# Mutating a nanobody against a mycobacterial transporter associated domain

Our target is a transporter associated domain-containing protein from Mycobacteriaceae, possibly just one domain of it. The site is a short helix with its neighboring loops and a nearby strand.

The target sequence: LARISAITASPSSVEGTTGTGWRVSGLLRIDEVAAATGFRAPEGPYETIGGLVLREIGHIPAAGETVKLPALDPDGLLDPVLRWQARVIRMDGRRIDVLELTEIDAHAEAPGGRR

The starting nanobody: EVQLQASGGGLVQAGGSLRLSCAASRSIDEFALVGWYRQAPGKQRELVASISSLDKTNYPDSVKGRFAISRDNAENTVYLQMNSLKPEDTAVYYCNTIGWNFREFWGQGTQVTVSS

The two are predicted to dock like this:
């Protein structure tokens, strides 16, 4: 079985998000992430959430790095939009081990900064 | 199995330029990242440049503005253009690929020596 880190709802850990974060293993498959969090990735060469994040970041990340992720709408009718964010929580060597996924909240107040 | 062949190293005076090539046995499009690393004697291997499948490039501050990575998918080759070379750029340079499952492949190194 793929290693699955605890998926927890937590207080906002990323400014400008809905305030619910999901901690997931980078090894989770895209369909497993969708079932657990509602994040639906577009099709691509990646099979895991770690692979998708690698594609979107474009380099081997450091812990703490963030990237916006393309997400399909719930009905699958619209082009993907950057409505989700991943933060790299932990690396295992050069592989992404643990991520935090959050949905971006367009209405969130941004302390100290604007979009 | 992926084979990577790095070439283009040599001796160059400070301020000079070199272009390194890394020929891959498979299409460069198959990899999430392709990159160049270097290792000087007594030092750890370090990233010099990487390019993603979306053509996003990444450079450490030590080479930013002087080095440029590019790829030619028709030739299955990745290049590293190195300009304004300094003696501290002297190292063995290695190319590397990372697949979507994070499998890595490394080429043999090519020596770059920068003299004053």
């Amino acid at each position: 079985l793929a290693r699955i880190s605890a998926i927890t709802a937590s207080p906002s850990s990323v400014e400008g998000t809905t305030g619910t974060g999901w901690r997931v293993s980078g090894l989770l498959r895209i369909d497993e992430v969708a079932a657990a969090t509602g994040f639906r990735a577009p099709e691509g060469p990646y099979e895991t959430i770690g692979g998708l994040v690698l594609r979107e970041i474009g380099h081997i990340p450091a812990a703490g790095e963030t990237v916006k992720l393309p997400a399909l709408d719930p009905d699958g009718l619209l082009d993907p939009v950057l409505r989700w964010q991943a933060r790299v929580i932990r690396m295992d060597g050069r592989r992404i081990d643990v991520l935090e996924l959050t949905e971006i909240d367009a209405h969130a107040e941004a302390p100290g900064g604007r979009r | 199995e992926v084979q990577l062949q790095a070439s283009g190293g040599g001796l160059v005076q400070a301020g000079g330029s070199l272009r390194l090539s890394c020929a891959a046995s498979r299409s460069i499009d198959e990899f999430a990242l392709v990159g160049w690393y270097r290792q000087a004697p007594g030092k750890q291997r370090e990233l010099v440049a990487s390019i993603s499948s979306l053509d996003k490039t990444n450079y450490p501050d030590s080479v930013k503005g002087r080095f440029a990575i590019s790829r030619d998918n028709a030739e299955n080759t990745v290049y590293l253009q190195m300009n304004s070379l300094k003696p501290e750029d002297t190292a063995v340079y290695y190319c590397n690929t990372i697949g979507w499952n994070f499998r890595e492949f490394w080429g043999q190194g090519t020596q770059v020596t920068v003299s004053s």

Numbering runs sequentially along each chain, without an antibody scheme. Every structure and outcome here is computed, so each statement about binding is a prediction, not a measurement.

At the start, the binder's CDR1 rests on target L54 and the G58–I60 loop, and CDR2 runs along target R55 to H59. CDR3 reaches from target P45 across the helix to R94–I96. We compare each mutant with the best design so far, the incumbent.

## K56R

Binder K56, in CDR2, hydrogen-bonds to the backbone of target E56 and lies against target G58. With arginine here, the predicted interaction is essentially unaffected. The hydrogen bond stays and the G58 contact goes, so one long, positive side chain seems as good as the other. We keep the starting design.

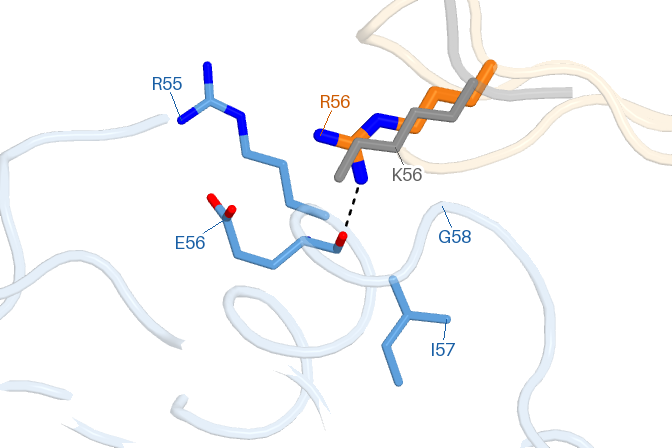
K56R beside target R55, E56, I57 and G58, with the old side chain gray, the new one orange and target residues blue, as in every close-up. Each close-up shows one of several predicted models, with close polar atoms joined by dashes; only those that persist from model to model count as bonds in the text.

## S50N

Binder S50, also in CDR2, only grazes target H59. Asparagine leaves the modeled complex about as stable as before. It brushes target G58 and H59 without forming a hydrogen bond, and we do not keep it.

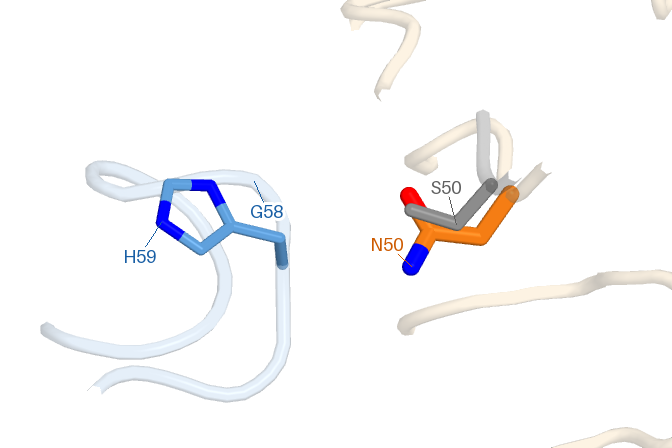
S50N beside target G58 and H59.

## L54I/K56R/N58Y

Now three CDR2 positions change together. Binder L54 rests on target R55, K56 bonds to the target E56 backbone, and N58 leans on target H59. The predicted verdict is a gain, and this mutant becomes the incumbent.

I54 and Y58 keep those partners, while R56 adds a salt bridge to target E56. Binder S50 and S52 gain hydrogen bonds to the backbones of target G58 and R55, respectively, though F102 loses target I96. The loop appears better seated, but this comparison cannot credit any one mutation.

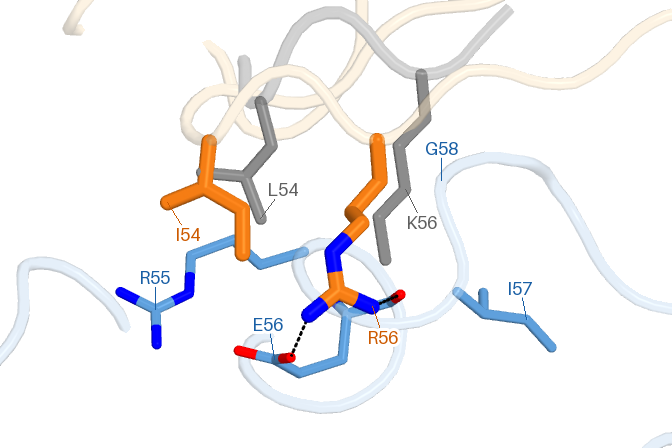
K56R and L54I beside target R55, E56, I57 and G58.

## S50D

Binder S50 now bonds to the target G58 backbone and sits against H59. Modeling aspartate here appears to impair binding severely. D50 hardly reaches H59, and the bond is gone, as is binder S52's bond to target R55. A likely reason is that aspartate's side chain cannot donate a hydrogen bond to a backbone carbonyl.

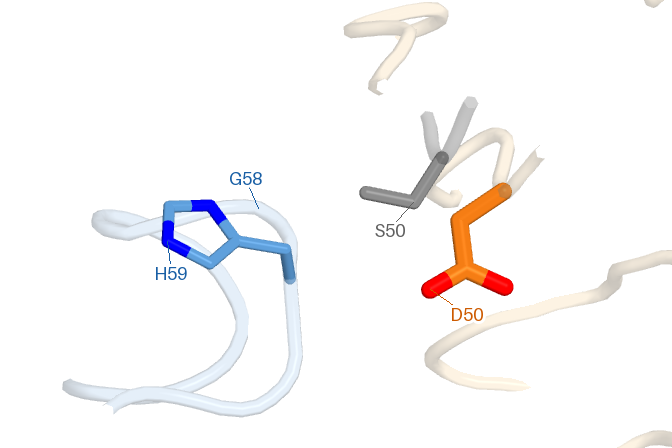
S50D beside target G58 and H59.

## S53D

Binder S53, in CDR2, makes only glancing contact with target R55. With aspartate, predicted affinity increases. D53 forms a salt bridge with R55, apparently giving that positive charge a well-placed partner. We carry S53D forward.

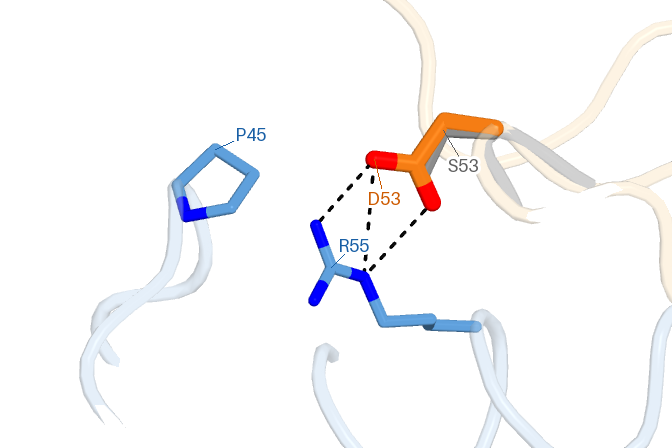
S53D beside target P45 and R55.

## S50N in the updated CDR2

We return to binder S50, still bonded to the target G58 backbone and touching H59. With asparagine, the predicted interaction benefits, and N50 joins the incumbent.

Its amide can donate a hydrogen bond, and the link to G58 holds. Binder Y58 gains target G58, and F102 trades target L27 for I60 and I96, while S52 loosens from target R55. This mutation was neutral earlier, so its value seems to depend on its neighbors.

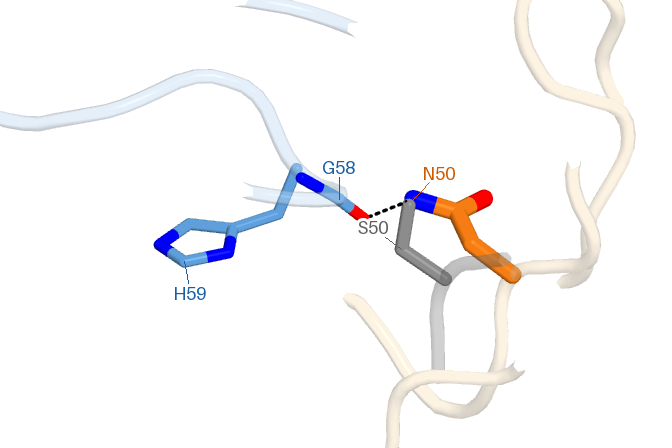
S50N in the updated loop, beside target G58 and H59.

## S52W

Binder S52, in CDR2, now just skims target R55. Tryptophan is predicted to destabilize the complex greatly. The mutant yields no reliable pose, so we have no contacts to read, but the ring may simply be too big.

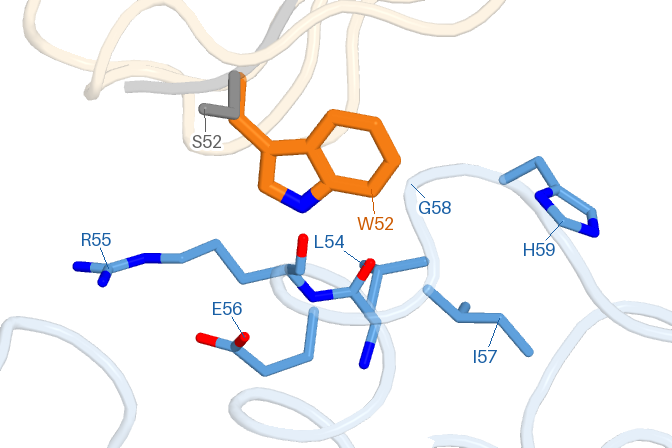
S52W laid onto the earlier design's pose, beside target L54 through H59.

## S52Q

Next, that same lightly engaged serine becomes glutamine. The computed verdict is a large loss. Q52 does bond to the target R55 backbone and touch G58. However, binder I54 loses target R55, R56 loses its salt bridge, and Y58 loses target G58. Both larger residues at this position plausibly crowd the loop, so we keep serine.

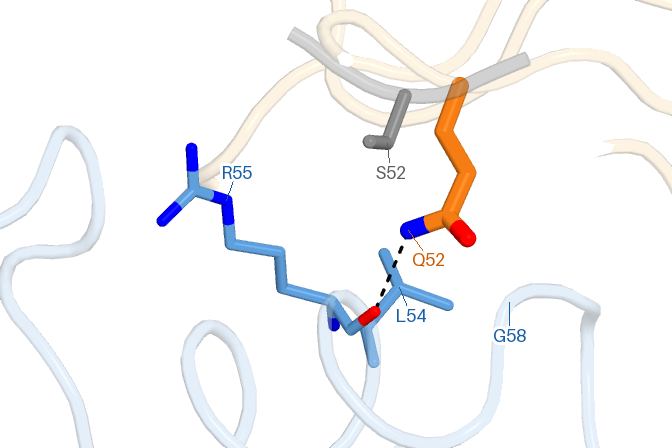
S52Q beside target L54, R55 and G58.

## F102I

In CDR3, binder F102 nestles among target G50, L54, I60, R95 and I96. Isoleucine appears, in the model, to impair binding badly. It retains only R95. Being hydrophobic is apparently not enough: this pocket seems to need the ring's reach and breadth.

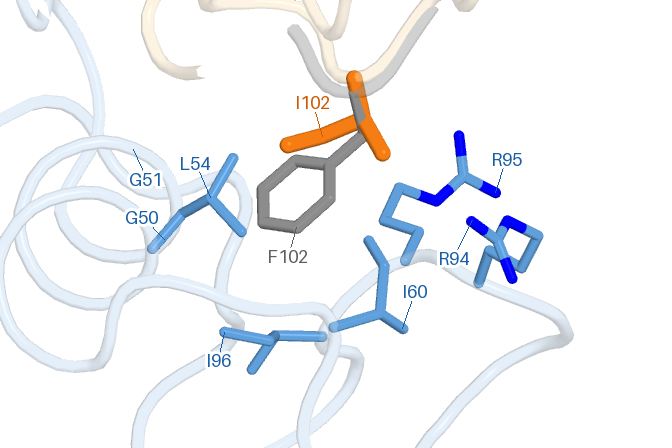
F102I among target G50, G51, L54, I60, R94, R95 and I96.

## D53S

Here we return binder D53, the salt-bridge partner of target R55, to serine. Predicted affinity falls sharply. S53 scarcely meets R55, and binder N50 loses its bond to target G58. Binder S52 regains its backbone bond to R55, but that does not compensate. The charge pair may help position the whole loop.

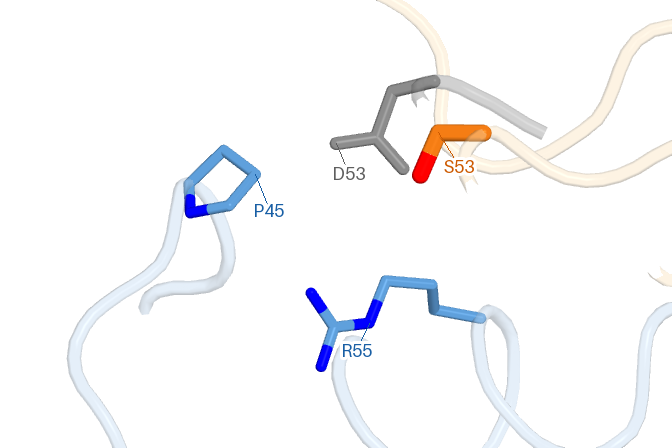
D53S beside target P45 and R55.

## Y58N

Binder Y58 covers target G58 and H59, and we restore the original asparagine. The predicted interaction suffers heavily. N58 only grazes G58, which suggests that the broad ring supplies useful packing. This isolates one member of the earlier triple mutation, and shows it matters in the incumbent.

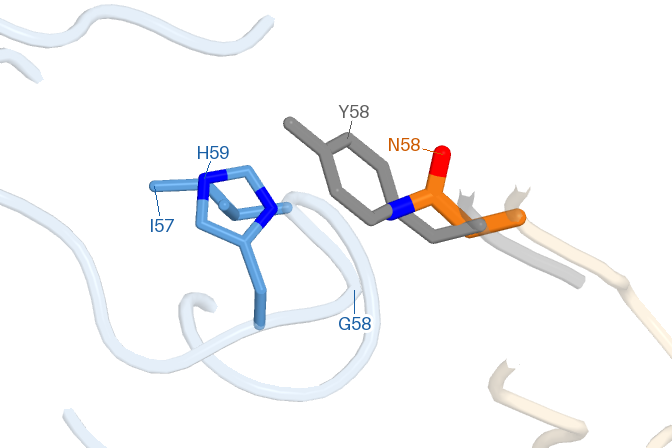
Y58N beside target I57, G58 and H59.

## D53T

Now threonine replaces binder D53, which is paired with target R55. The modeled complex is strongly destabilized. As with serine, the salt bridge disappears, and binder N50 and Y58 both lose target G58. A neutral hydroxyl seems a poor substitute for the charge.

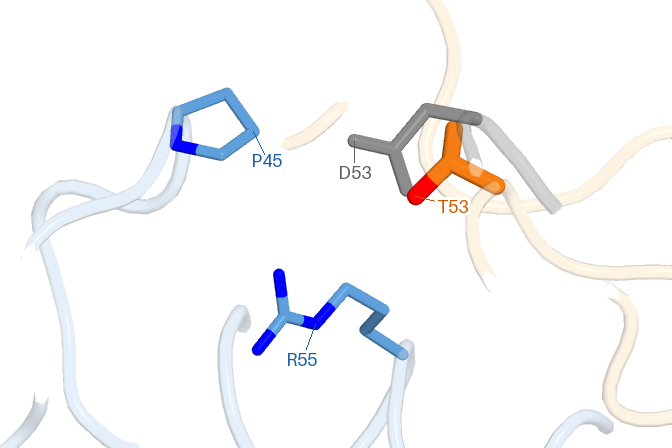
D53T beside target P45 and R55.

## I54F/Y58Q/G99D

Binder I54 lies on target R55, Y58 covers target G58 and H59, and G99 in CDR3 brushes target L54. The predicted verdict on changing all three is a large loss.

F54 keeps R55, Q58 keeps only H59, and D99 finds no lasting partner. Binder N50's hydrogen bond and R56's salt bridge both vanish. Losing the tyrosine fits what Y58N showed, but we cannot apportion blame.

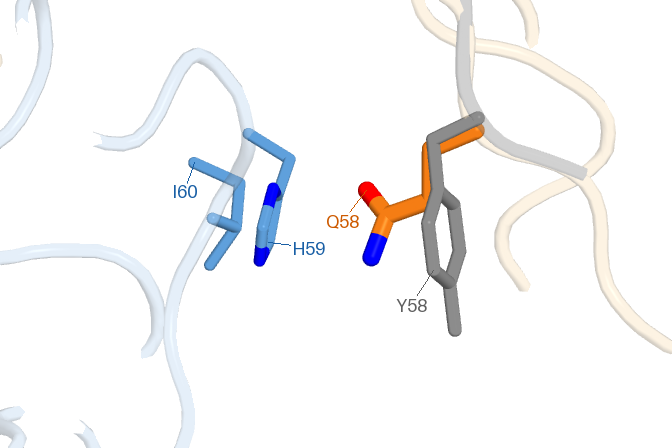
Y58Q beside target H59 and I60, with the old binder laid onto the new pose.

## W100F

Binder W100, in CDR3, sits against target P45, Y46, G51 and R55. Phenylalanine appears to leave modeled binding about the same. It reaches the same residues, so a smaller aromatic ring seems sufficient. The incumbent keeps tryptophan.

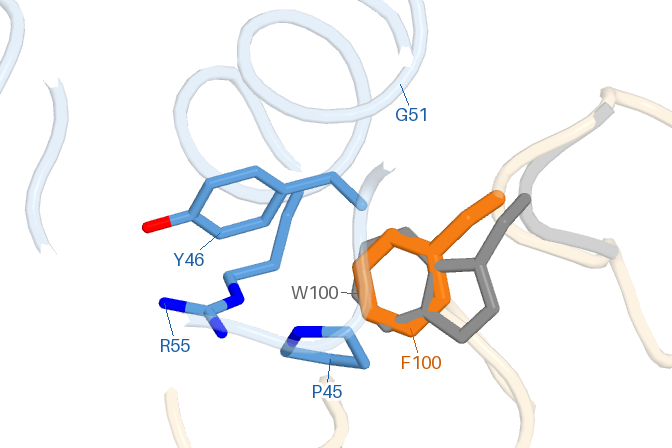
W100F among target P45, Y46, G51 and R55.

## L33F/N50Y/W100D

This mutant alters all three CDRs. Binder L33 contacts target L54, G58 and H59, N50 bonds to the target G58 backbone, and W100 occupies the patch by target P45 and Y46. Predicted affinity drops steeply, and no dependable pose emerges. New rings could crowd the G58 loop, and aspartate gives up aromatic packing, but these causes cannot be separated.

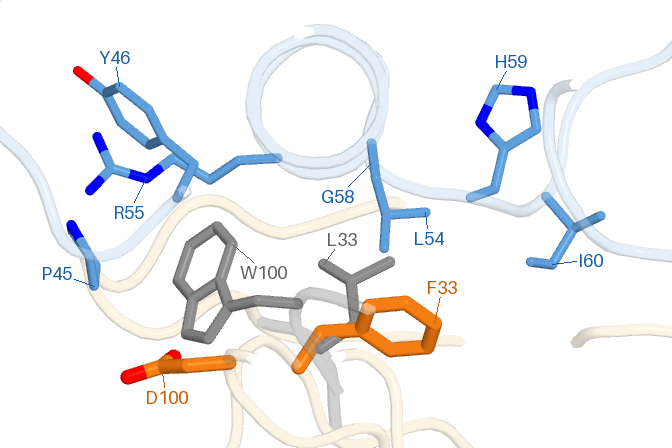
L33F and W100D laid onto the earlier design's pose, near target P45, Y46, L54, R55 and G58–I60.

## D53Q/I54E/G99F

Binder D53 pairs with target R55, I54 leans on that same arginine, and G99 skims target L54. With all three replaced, the predicted interaction suffers greatly.

E54 takes over the salt bridge, while Q53 only grazes target P45 and F99 only grazes target L54. The pose shifts, costing binder R56 its salt bridge, Y58 its hold on target G58, and W100 its contact with target Y46. A bridge to R55 alone is apparently not enough, though any of these mutations could be responsible.

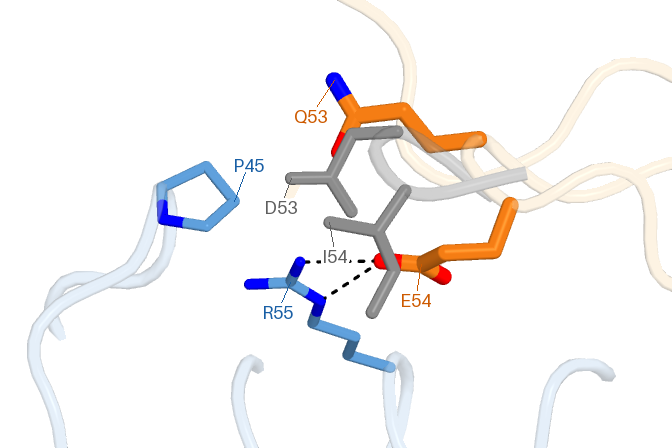
I54E and D53Q beside target P45 and R55.

## I98V

Binder I98, in CDR3, touches target L54 and I60. Valine leaves the computed stability essentially unchanged. It retains both partners, so the extra carbon seems dispensable. The incumbent keeps isoleucine.

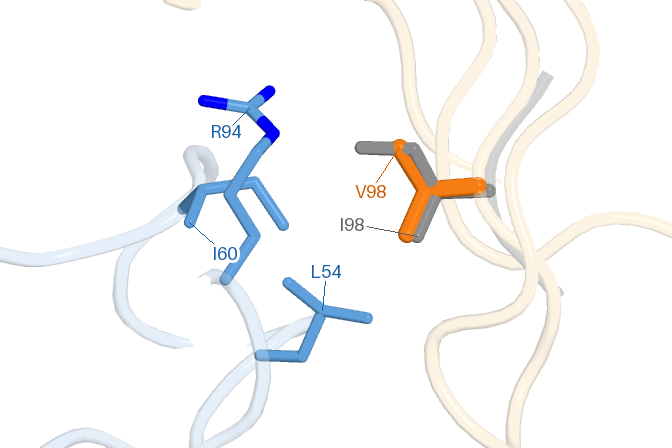
I98V beside target L54, I60 and R94.

## R56G

Binder R56 lies against target E56, with both a backbone hydrogen bond and a salt bridge. For glycine, the predicted verdict is neutral. G56 makes no persistent contact with the target, and the contacts do not explain why that costs so little. The incumbent retains arginine.

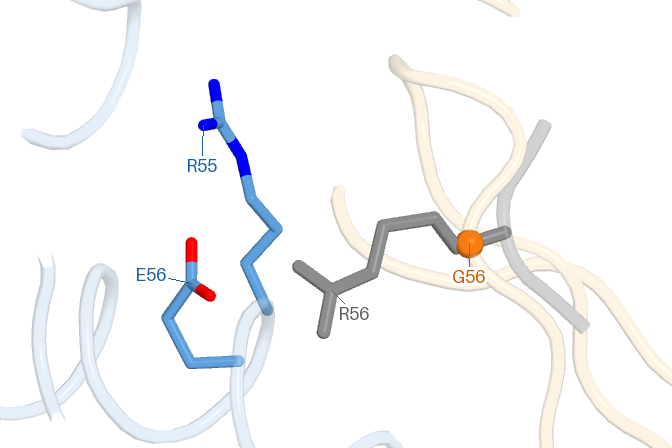
R56G beside target R55 and E56.

## What this target wants

The overall best design carries S50N/S53D/L54I/K56R/N58Y, all in CDR2. It is predicted to bind far better than the start, with a confidently modeled interface.

Its sequence: EVQLQASGGGLVQAGGSLRLSCAASRSIDEFALVGWYRQAPGKQRELVANISDIDRTYYPDSVKGRFAISRDNAENTVYLQMNSLKPEDTAVYYCNTIGWNFREFWGQGTQVTVSS

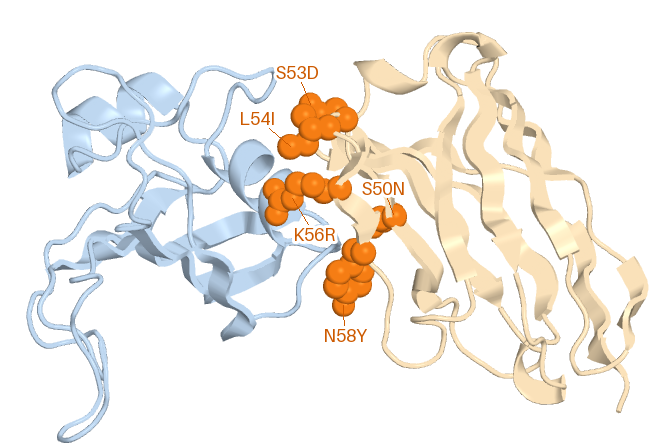
The whole final complex, with the target pale blue, the binder pale orange and side chains that differ from the start as orange spheres.

In CDR2, the predictions favor aspartate at binder 53 to meet target R55, and tyrosine at 58 to cover target G58 and H59. With those neighbors, they favor asparagine at 50, bonded to the target G58 backbone, and a small serine at 52. Binder 56 is tolerant despite its salt bridge, and L54I is never tested alone.

In CDR3, they favor phenylalanine at 102 for the pocket by target L54, I60 and I96. Either tryptophan or phenylalanine serves at 100, and either isoleucine or valine at 98. Binder A32 and L33 on target L54, and Y37 and E104 on target R94, complete the interface, though none is tested individually.

The predictions argue against aspartate at binder 50, larger side chains at 52, and losing the charge at 53 or the rings at 58 and 102. Above all, they favor side chains that fit without displacing their neighbors.